# Editing a nanobody against an archaeal DUF4258 protein

The target, a DUF4258 domain-containing protein from Archaea: MKIIYTNHAEEKIAERKISKKTIEKSLTNPEVVLEGRGDVKIVHKLIRDKLLRIVYRLENDILVVITAYYTHPERYEE

The starting binder, a nanobody: QVQLQESGGGLVQAGGSLRLSCAASGSTSSIDLMGWYRQAPGKQRELVAVIMGGSTLYADSVKGRFTISRDNAKNTVYLQMDSLRPEDTAVYYCNAVVGLLDPKEYWGQGTQVTVSS

Here is the predicted structure of the unmutated complex.
């Protein structure tokens, strides 16, 4: 599985201090995956005491990460 | 904009039950998910449960004891808390997330739950 990041995703994960390692582990071992509008999918994964959400789209066999964030933004750092 | 108002907290003996309510108002059709968090004194705020359309997730510490549910007609999310323990004592906060790509979070003011032994 090949994973790439949009420019928006790169900017937001750096701003939010979310590692690509955490994102990629969550993409390979999700808890809840929902369908979003259009062709996007939303991964939900409990990490310690907060919820990580990852928005992605499949383009052919490539997983394109659009954004990621925790639902408790004051706690981006680990 | 979304406004959240919690209710239903209080004092209860261990083994007892409480039902928390979170009434949402404002732009409620734009809410992507809602949930409950809690914060005990001296601890970090922790996720308890979330509801996302028809799916739910629970913290391991509350699985089997707590149930999150939603009444779409009333724009209200509930947390049914059964088999309460003293370690469940905390301020419980309702949370809503609006927007997928640039999310905004809204929080209630919190409701105190105190479980005595």
């Amino acid at each position: 599985m090949k994973i790439i990041y949009t420019n928006h995703a790169e900017e937001k994960i750096a701003e939010r201090k979310i590692s690509k390692k955490t994102i990629e582990k969550s993409l390979t071992n999700p808890e809840v995956v929902l369908e979003g509008r259009g062709d996007v999918k939303i991964v939900h994964k409990l990490i310690r005491d907060k919820l990580l959400r990852i928005v992605y789209r499949l383009e052919n066999d490539i997983l394109v990460v659009i954004t990621a964030y925790y639902t408790h933004p004051e706690r981006y750092e680990e | 904009q979304v406004q959240l108002q919690e209710s239903g907290g209080g004092l209860v003996q261990a083994g007892g039950s409480l039902r928390l309510s979170c009434a949402a108002s404002g732009s409620t059709s734009s809410i992507d998910l809602m949930g409950w968090y809690r914060q005990a004194p001296g601890k970090q705020r922790e996720l308890v449960a979330v509801i996302m359309g028809g799916s739910t997730l629970y913290a391991d510490s509350v699985k089997g004891r707590f149930t999150i549910s939603r009444d779409n007609a009333k724009n209200t999310v509930y947390l049914q808390m059964d088999s309460l323990r003293p370690e469940d004592t905390a301020v419980y906060y309702c949370n809503a997330v609006v927007g997928l790509l640039d999310p905004k979070e809204y929080w209630g003011q919190g409701t105190q739950v105190t479980v005595s032994s």

The site lies mostly on the target's strands, where V32, L34, I42, L46, L51 and V55 offer hydrophobic surface alongside H44, R53 and Y69. An adjoining loop carries T71, H72 and P73. The nanobody meets this site with its framework and its three binding loops, CDR1, CDR2 and CDR3. Residues are numbered sequentially along each chain, not by an antibody scheme.

All structures and effects on binding here come from computer prediction, not measurement. Each step edits the best design so far, called the reference, and is compared with it.

## Step 1: L33P and N95D

The short version for L33P with N95D: better predicted binding. In CDR1, proline rests against target R53 as leucine does. In CDR3, position 95 only grazes target T71 before and after, while binder L47 loses its contact with target L51. These contacts do not explain the gain, though proline may help by stiffening its loop. Both edits are carried forward.

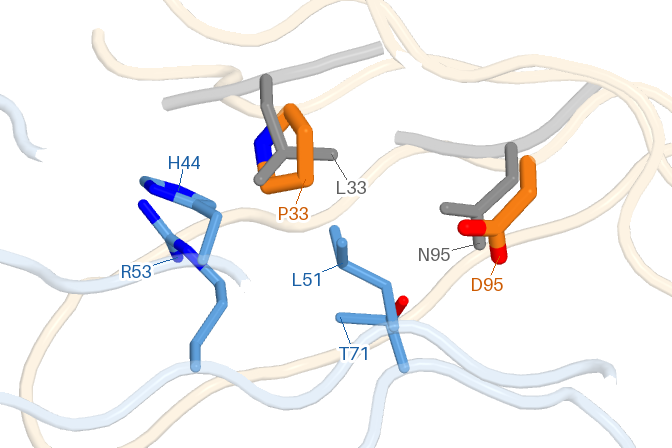
L33P and N95D near target H44, L51, R53 and T71, with old side chains gray, new ones orange and target residues blue. Dashes in these pictures mark polar contacts in a single prediction; a bond that most other predictions lack is treated as absent in the text.

## Step 2: L57W and D95Q

For the L57W and D95Q variant, binding to the target is predicted to deteriorate. In the reference, L57 of CDR2 lies against target E31, V32 and L46, and binder D95 brushes target T71. The variant cannot be placed reliably, so its contacts are unknown. Tryptophan may be too bulky, or the lost charge at 95 may matter. Neither edit is kept.

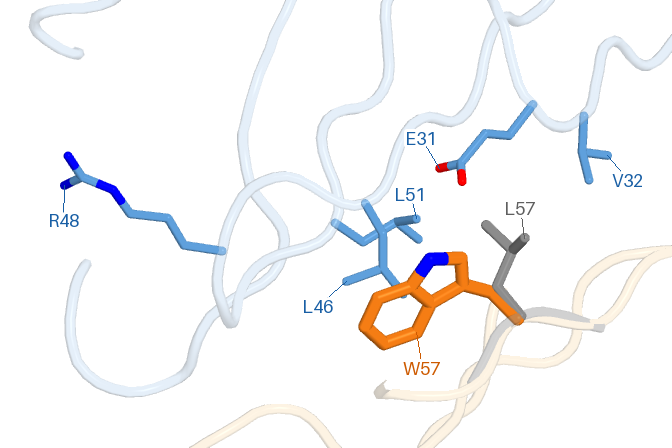
L57W laid onto the reference pose, with target E31, V32, L46, R48 and L51.

## Step 3: G99N and L101Q

If the binder is given G99N and L101Q, it is expected to bind the target far worse. Both sit in CDR3, where G99 skims target R53 and Y69 and L101 leans on target V55. No dependable complex emerges after editing. Glutamine is plausibly too polar a partner for valine, and replacing glycine may restrict the loop's shape. The reference stands.

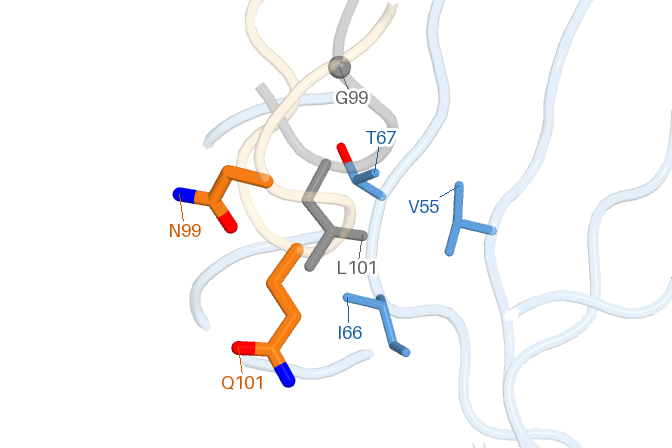
L101Q and G99N with target V55, I66 and T67.

## Step 4: P33I and S55H

Computationally, the binder carrying P33I and S55H binds comparably to the reference. Isoleucine preserves the CDR1 contact with target R53. In CDR2, histidine keeps serine's contact with target V32 and also reaches target L34. Both positions seem to accept these larger side chains, but the added contact brings no evident benefit, and the edits are not kept.

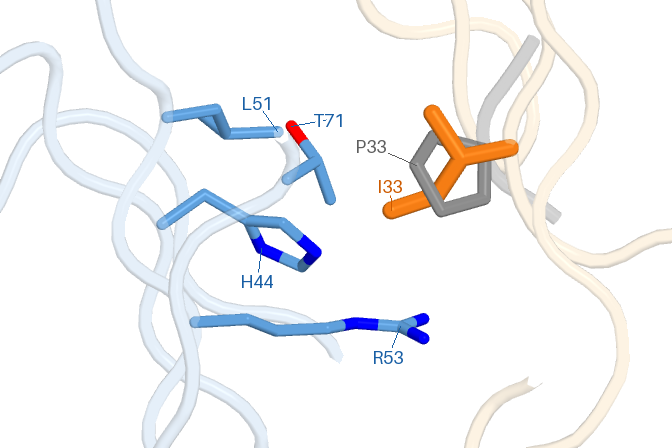
P33I with target H44, L51, R53 and T71.

## Step 5: D32R and V50N

With D32R and V50N, the binder is expected to bind less tightly. In the reference, D32 of CDR1 forms a salt bridge with target R53, and V50 of CDR2 sits against target L51. The variant's placement is uncertain. Arginine would bring like charges together, and asparagine would set a polar amide against leucine, so either edit could be responsible. Both are dropped.

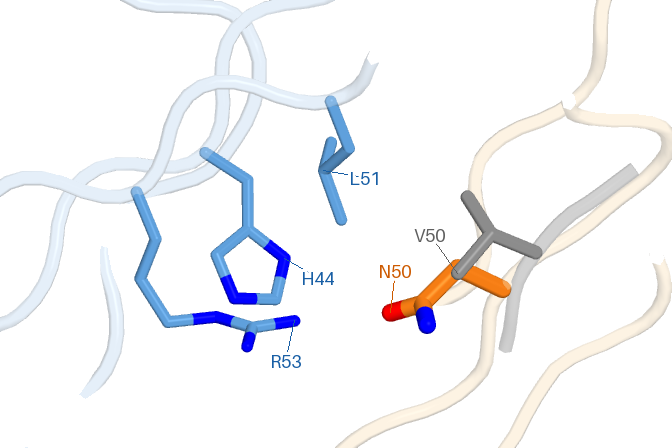
V50N with target H44, L51 and R53.

## Step 6: Y58P and L100N

In short, Y58P with L100N means much worse predicted binding. L100 of CDR3 nestles against target I42 and V55, with a backbone hydrogen bond to target Y69, whereas Y58 of CDR2 hardly reaches target L46. The new contacts cannot be read with confidence. Asparagine probably forfeits hydrophobic packing, and proline may distort the backbone at 58. The reference is unchanged.

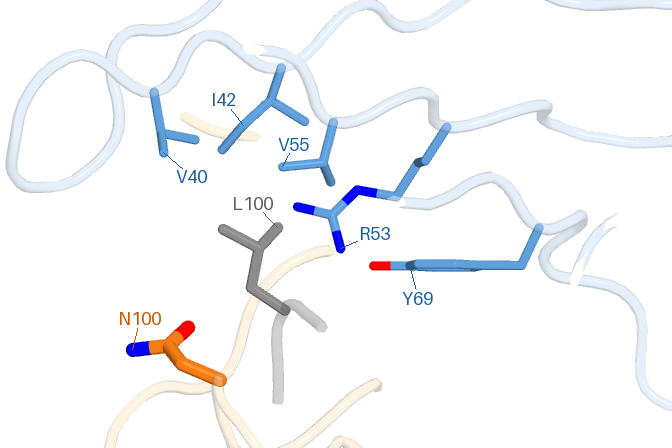
L100N laid onto the reference pose, with target V40, I42, R53, V55 and Y69.

## Step 7: D32I and E105D

For the D32I and E105D variant, modelled binding weakens. Isoleucine cannot form the salt bridge that binder D32 makes with target R53. In CDR3, E105 touches target T71 and hydrogen-bonds to the backbone of target H72, which the shorter aspartate may fail to reach. Without a trustworthy model of the variant complex, both explanations remain inferences. Neither edit is kept.

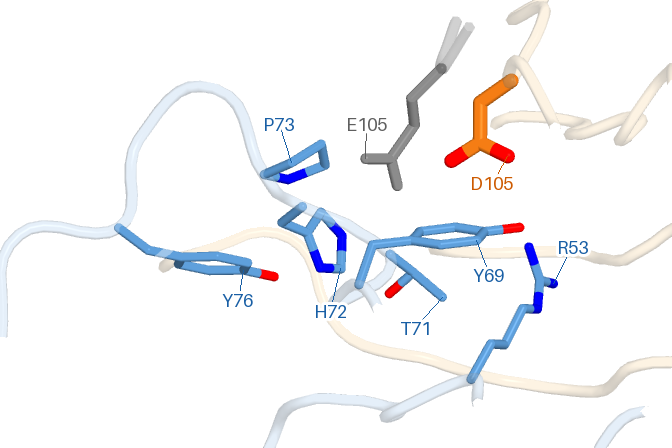
E105D with target Y69, T71, H72 and P73.

## Step 8: V97I and L100R

Given V97I and L100R, the binder is predicted to bind far worse. In the reference CDR3, V97 meets target T71 and L100 covers target I42 and V55. The variant finds no convincing position. Burying arginine's charge against those hydrophobic residues would be costly, although the extra bulk at 97 may also contribute. The reference stands.

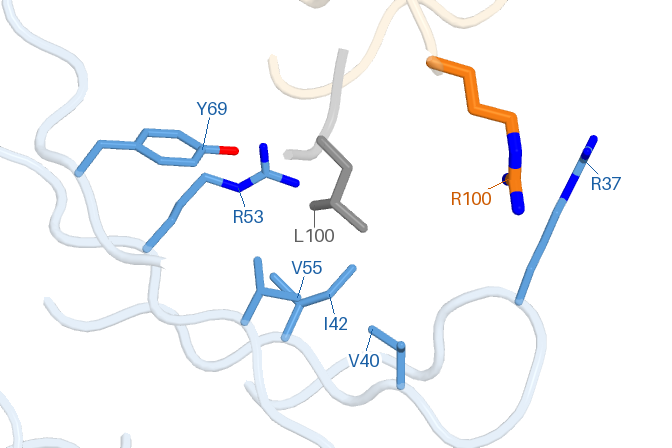
L100R laid onto the reference pose, with target R37, I42, R53, V55 and Y69.

## Step 9: G53V and S55K

Computationally, the binder carrying G53V and S55K binds very unfavorably compared with the reference. Before these CDR2 edits, G53 lightly touches target L34 and S55 contacts target V32. Afterward the arrangement is unresolved. Valine, branched close to the backbone, may strain a loop shape that glycine allows, and lysine's charge may suit this hydrophobic surface poorly. Both are dropped.

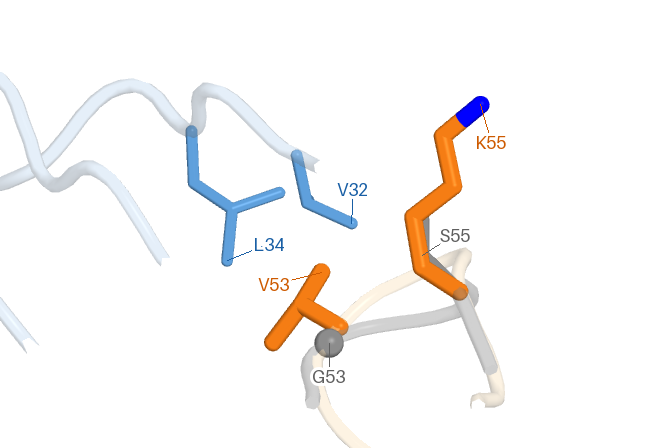
S55K and G53V with target V32 and L34.

## Step 10: P33A and S55D

With P33A and S55D, the binder is expected to bind much less tightly. Binder P33 lies against target R53 and binder S55 against target V32, but their replacements cannot be located reliably. Alanine may give up useful bulk or rigidity. Taken with steps 4 and 9, the result also suggests that position 55 tolerates charge poorly, though no variant isolates that effect. Neither edit is kept.

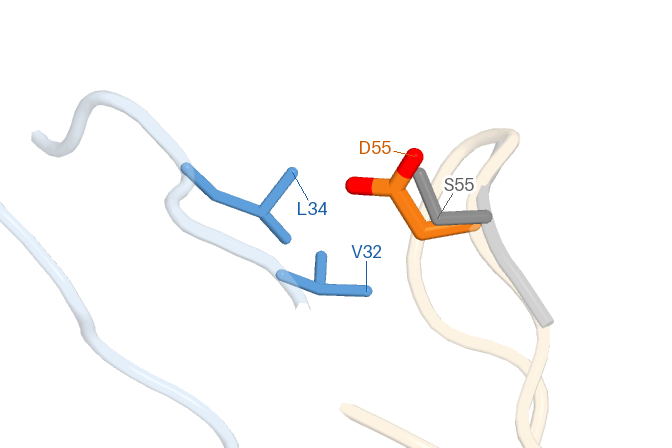
S55D laid onto the reference pose, with target V32 and L34.

## Step 11: V97H and L100F

The short version for V97H with L100F: far worse predicted binding. The edits replace the CDR3 side chains facing target T71 and target I42 and V55, respectively, and leave the binding geometry in doubt. Phenylalanine is hydrophobic, but its flat ring may not fit where leucine does. Histidine could equally crowd target T71. The reference is unchanged.

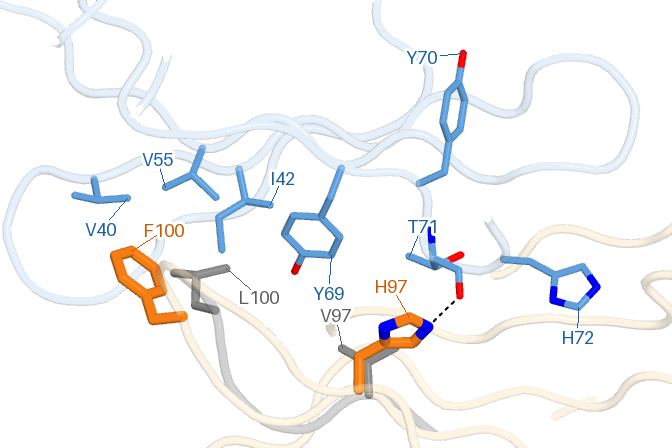
L100F and V97H with target I42, V55, Y69, T71 and H72.

## Step 12: L57V and P103F

For the L57V and P103F variant, computed binding deteriorates sharply. In the reference, binder L57 spans target E31, V32 and L46, and P103 of CDR3 rests on target Y69. No reliable picture of the new interface is available. Valine may fall short of leucine's partners, while phenylalanine adds bulk and removes proline's hold on the loop's shape. Both are dropped.

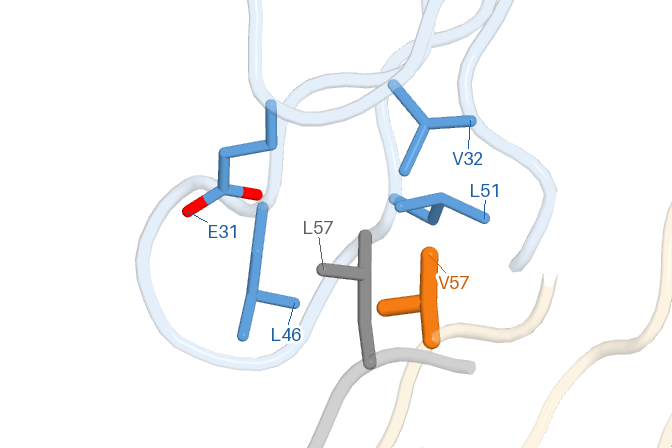
L57V with target E31, V32, L46 and L51.

## Step 13: L101I

If the binder is given L101I, it is predicted to bind the target about as well. Leucine at this CDR3 position contacts target V55, whereas isoleucine contacts target H8 and I66. One patch of packing apparently substitutes for another, suggesting some freedom of shape for an aliphatic side chain here. The reference keeps leucine.

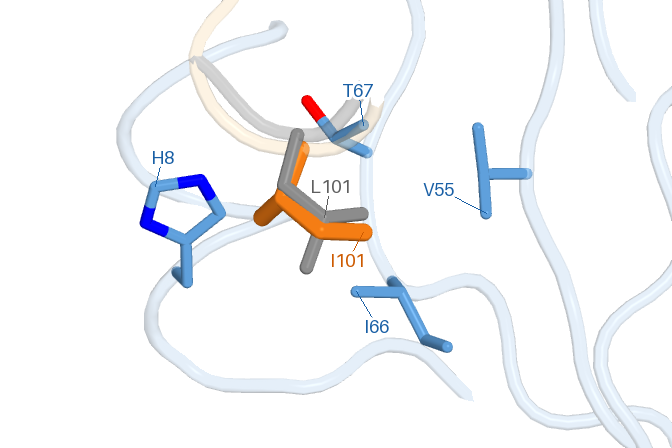
L101I with target H8, V55, I66 and T67.

## Step 14: D95L and L100A

Computationally, the binder carrying D95L and L100A binds far less favorably than the reference. Binder D95 has only a glancing contact with target T71, while L100 fits against target I42 and V55. The variant has no well-defined placement. Alanine probably leaves that hydrophobic patch unfilled, though losing the polar group at 95 could matter too. Neither edit is kept.

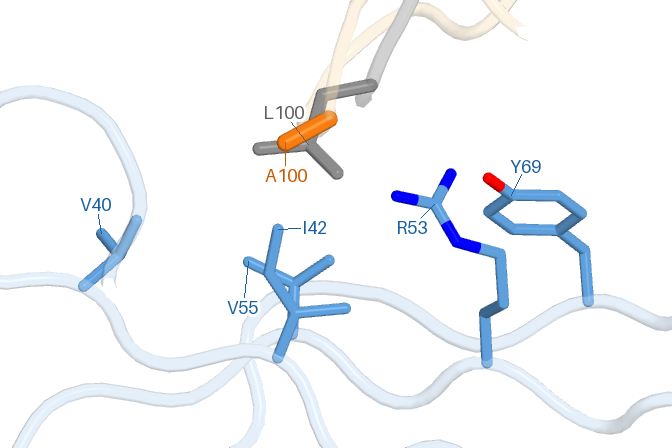
L100A with target V40, I42, R53, V55 and Y69.

## Step 15: E105F

With E105F, the binder is expected to bind much more tightly. Glutamate at this CDR3 position touches target T71 and hydrogen-bonds to the backbone of target H72. Phenylalanine gives up that bond and lies against target Y69, T71 and P73. Elsewhere, binder M52 trades target L34 for L51, and binder P33 loses its contact with target R53.

Because the edit comes alone, the gain belongs to it. Aromatic rings pack well against tyrosine and proline, and this plausibly outweighs a hydrogen bond for which water competes. E105F is carried forward.

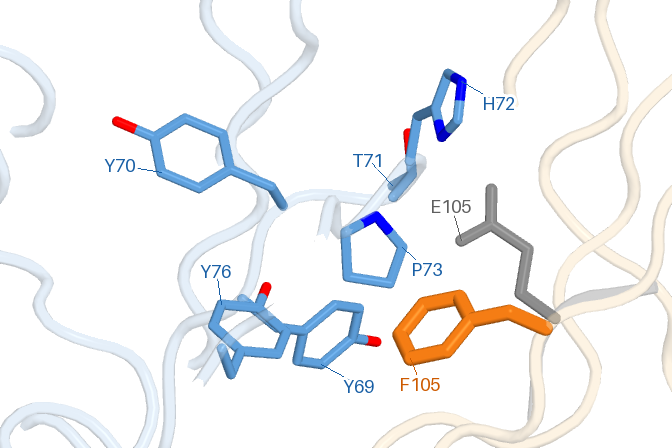
E105F with target Y69, T71, H72, P73 and Y76.

## Step 16: M52I and G53Q

In short, M52I with G53Q means better predicted binding. In CDR2, isoleucine retains methionine's contacts with target V32, H44 and L51 and adds L34. Glutamine also settles against target L34, which glycine scarcely reaches. Meanwhile, binder L100 gains contact with target R53, and binder L101 loses contact with target I66.

Fuller coverage of target L34 may explain the gain, but neither edit can take sole credit. Position 53 evidently need not be glycine, so any harm from valine in step 9 may reflect its branching. Both edits are carried forward.

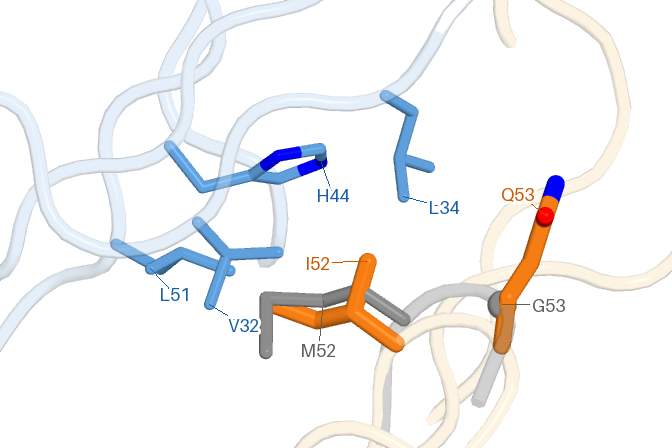
M52I and G53Q with target V32, L34, H44 and L51.

## Step 17: T28I and S55N

For the T28I and S55N variant, modelled binding stays about the same. Position 28 in CDR1 makes no persistent target contact with either side chain, and asparagine at 55 meets target V32 as serine does. This fits the idea that position 55 accepts various uncharged polar residues. Neither edit is kept.

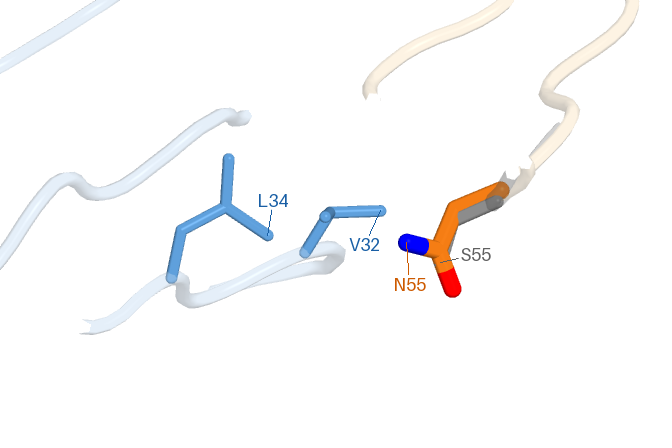
S55N with target V32 and L34.

## Step 18: V50K and Y58V

Given V50K and Y58V, the binder is predicted to bind worse. In CDR2, lysine keeps valine's contact with target L51 and adds a hydrogen bond to target T71, while position 58 loses its faint contact with target L46. Binder W107 gains a hydrogen bond to target H72.

However, framework L47 loses its packing against target L46 and its backbone-to-backbone hydrogen bond with target D49, now simply resting against D49. Binder I52 also loses target L34. Accommodating the edits may shift the interface at a cost the new bonds do not repay. The reference stands.

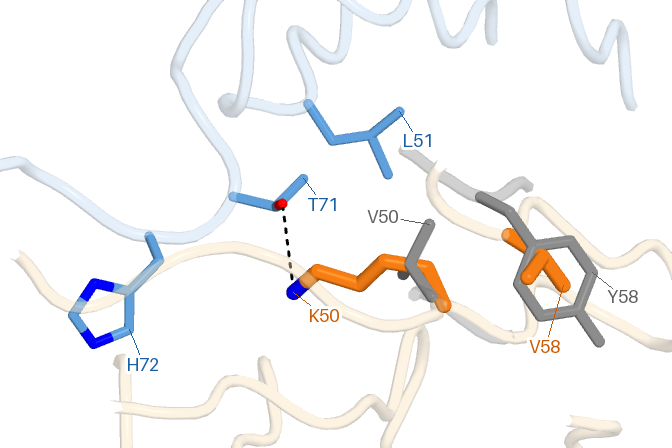
V50K and Y58V with target L51, T71 and H72.

## The final design

The best design is the one from step 16, carrying L33P, M52I, G53Q, N95D and E105F. It is predicted to bind far better than the starting nanobody, and its interface is modelled with confidence.

Its sequence: QVQLQESGGGLVQAGGSLRLSCAASGSTSSIDPMGWYRQAPGKQRELVAVIIQGSTLYADSVKGRFTISRDNAKNTVYLQMDSLRPEDTAVYYCDAVVGLLDPKFYWGQGTQVTVSS

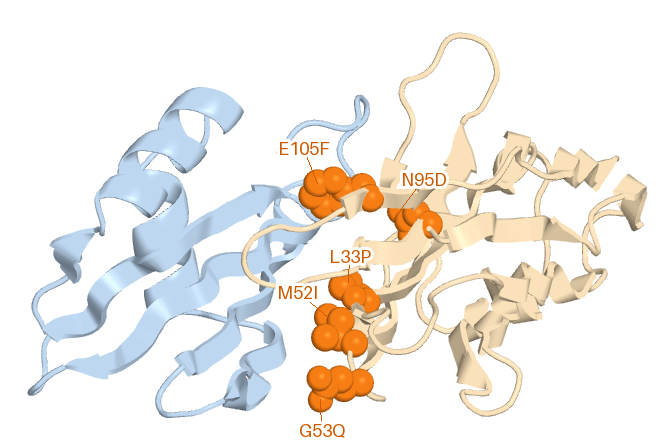
The whole final complex, with the target pale blue, the binder pale orange and side chains that differ from the start as orange spheres.

## What this target wants from a binder

The predictions favor a largely hydrophobic CDR3. The clearest case is phenylalanine at binder position 105, against target Y69, T71 and P73. Leucine is favored at 100, over target I42, R53 and V55: every variant with a smaller, polar, charged or aromatic replacement fares far worse, although each carries a second edit. Position 101 accepts leucine or isoleucine, while binder V97 and P103 supply compact contacts with target T71 and Y69.

In CDR2, the predictions favor aliphatic side chains at 50, 52 and 57 against target V32, L34, L46 and L51, with the I52 and Q53 pair covering target L34. Binder position 55 accepts serine, asparagine or histidine.

Polar contacts complete the modelled interface. Binder D32 forms a salt bridge with target R53, binder D95 hydrogen-bonds to target H72, and the backbone of binder L47 pairs with that of target D49. The framework aromatics Y37 and W107 also lie against target H72.

On the less certain evidence of paired edits, the predictions argue against replacing binder L100, removing the acid at 32, placing charge at 55, making 50 or 101 polar, or resizing L57. They also caution against gaining hydrogen bonds at the expense of existing packing and backbone pairing.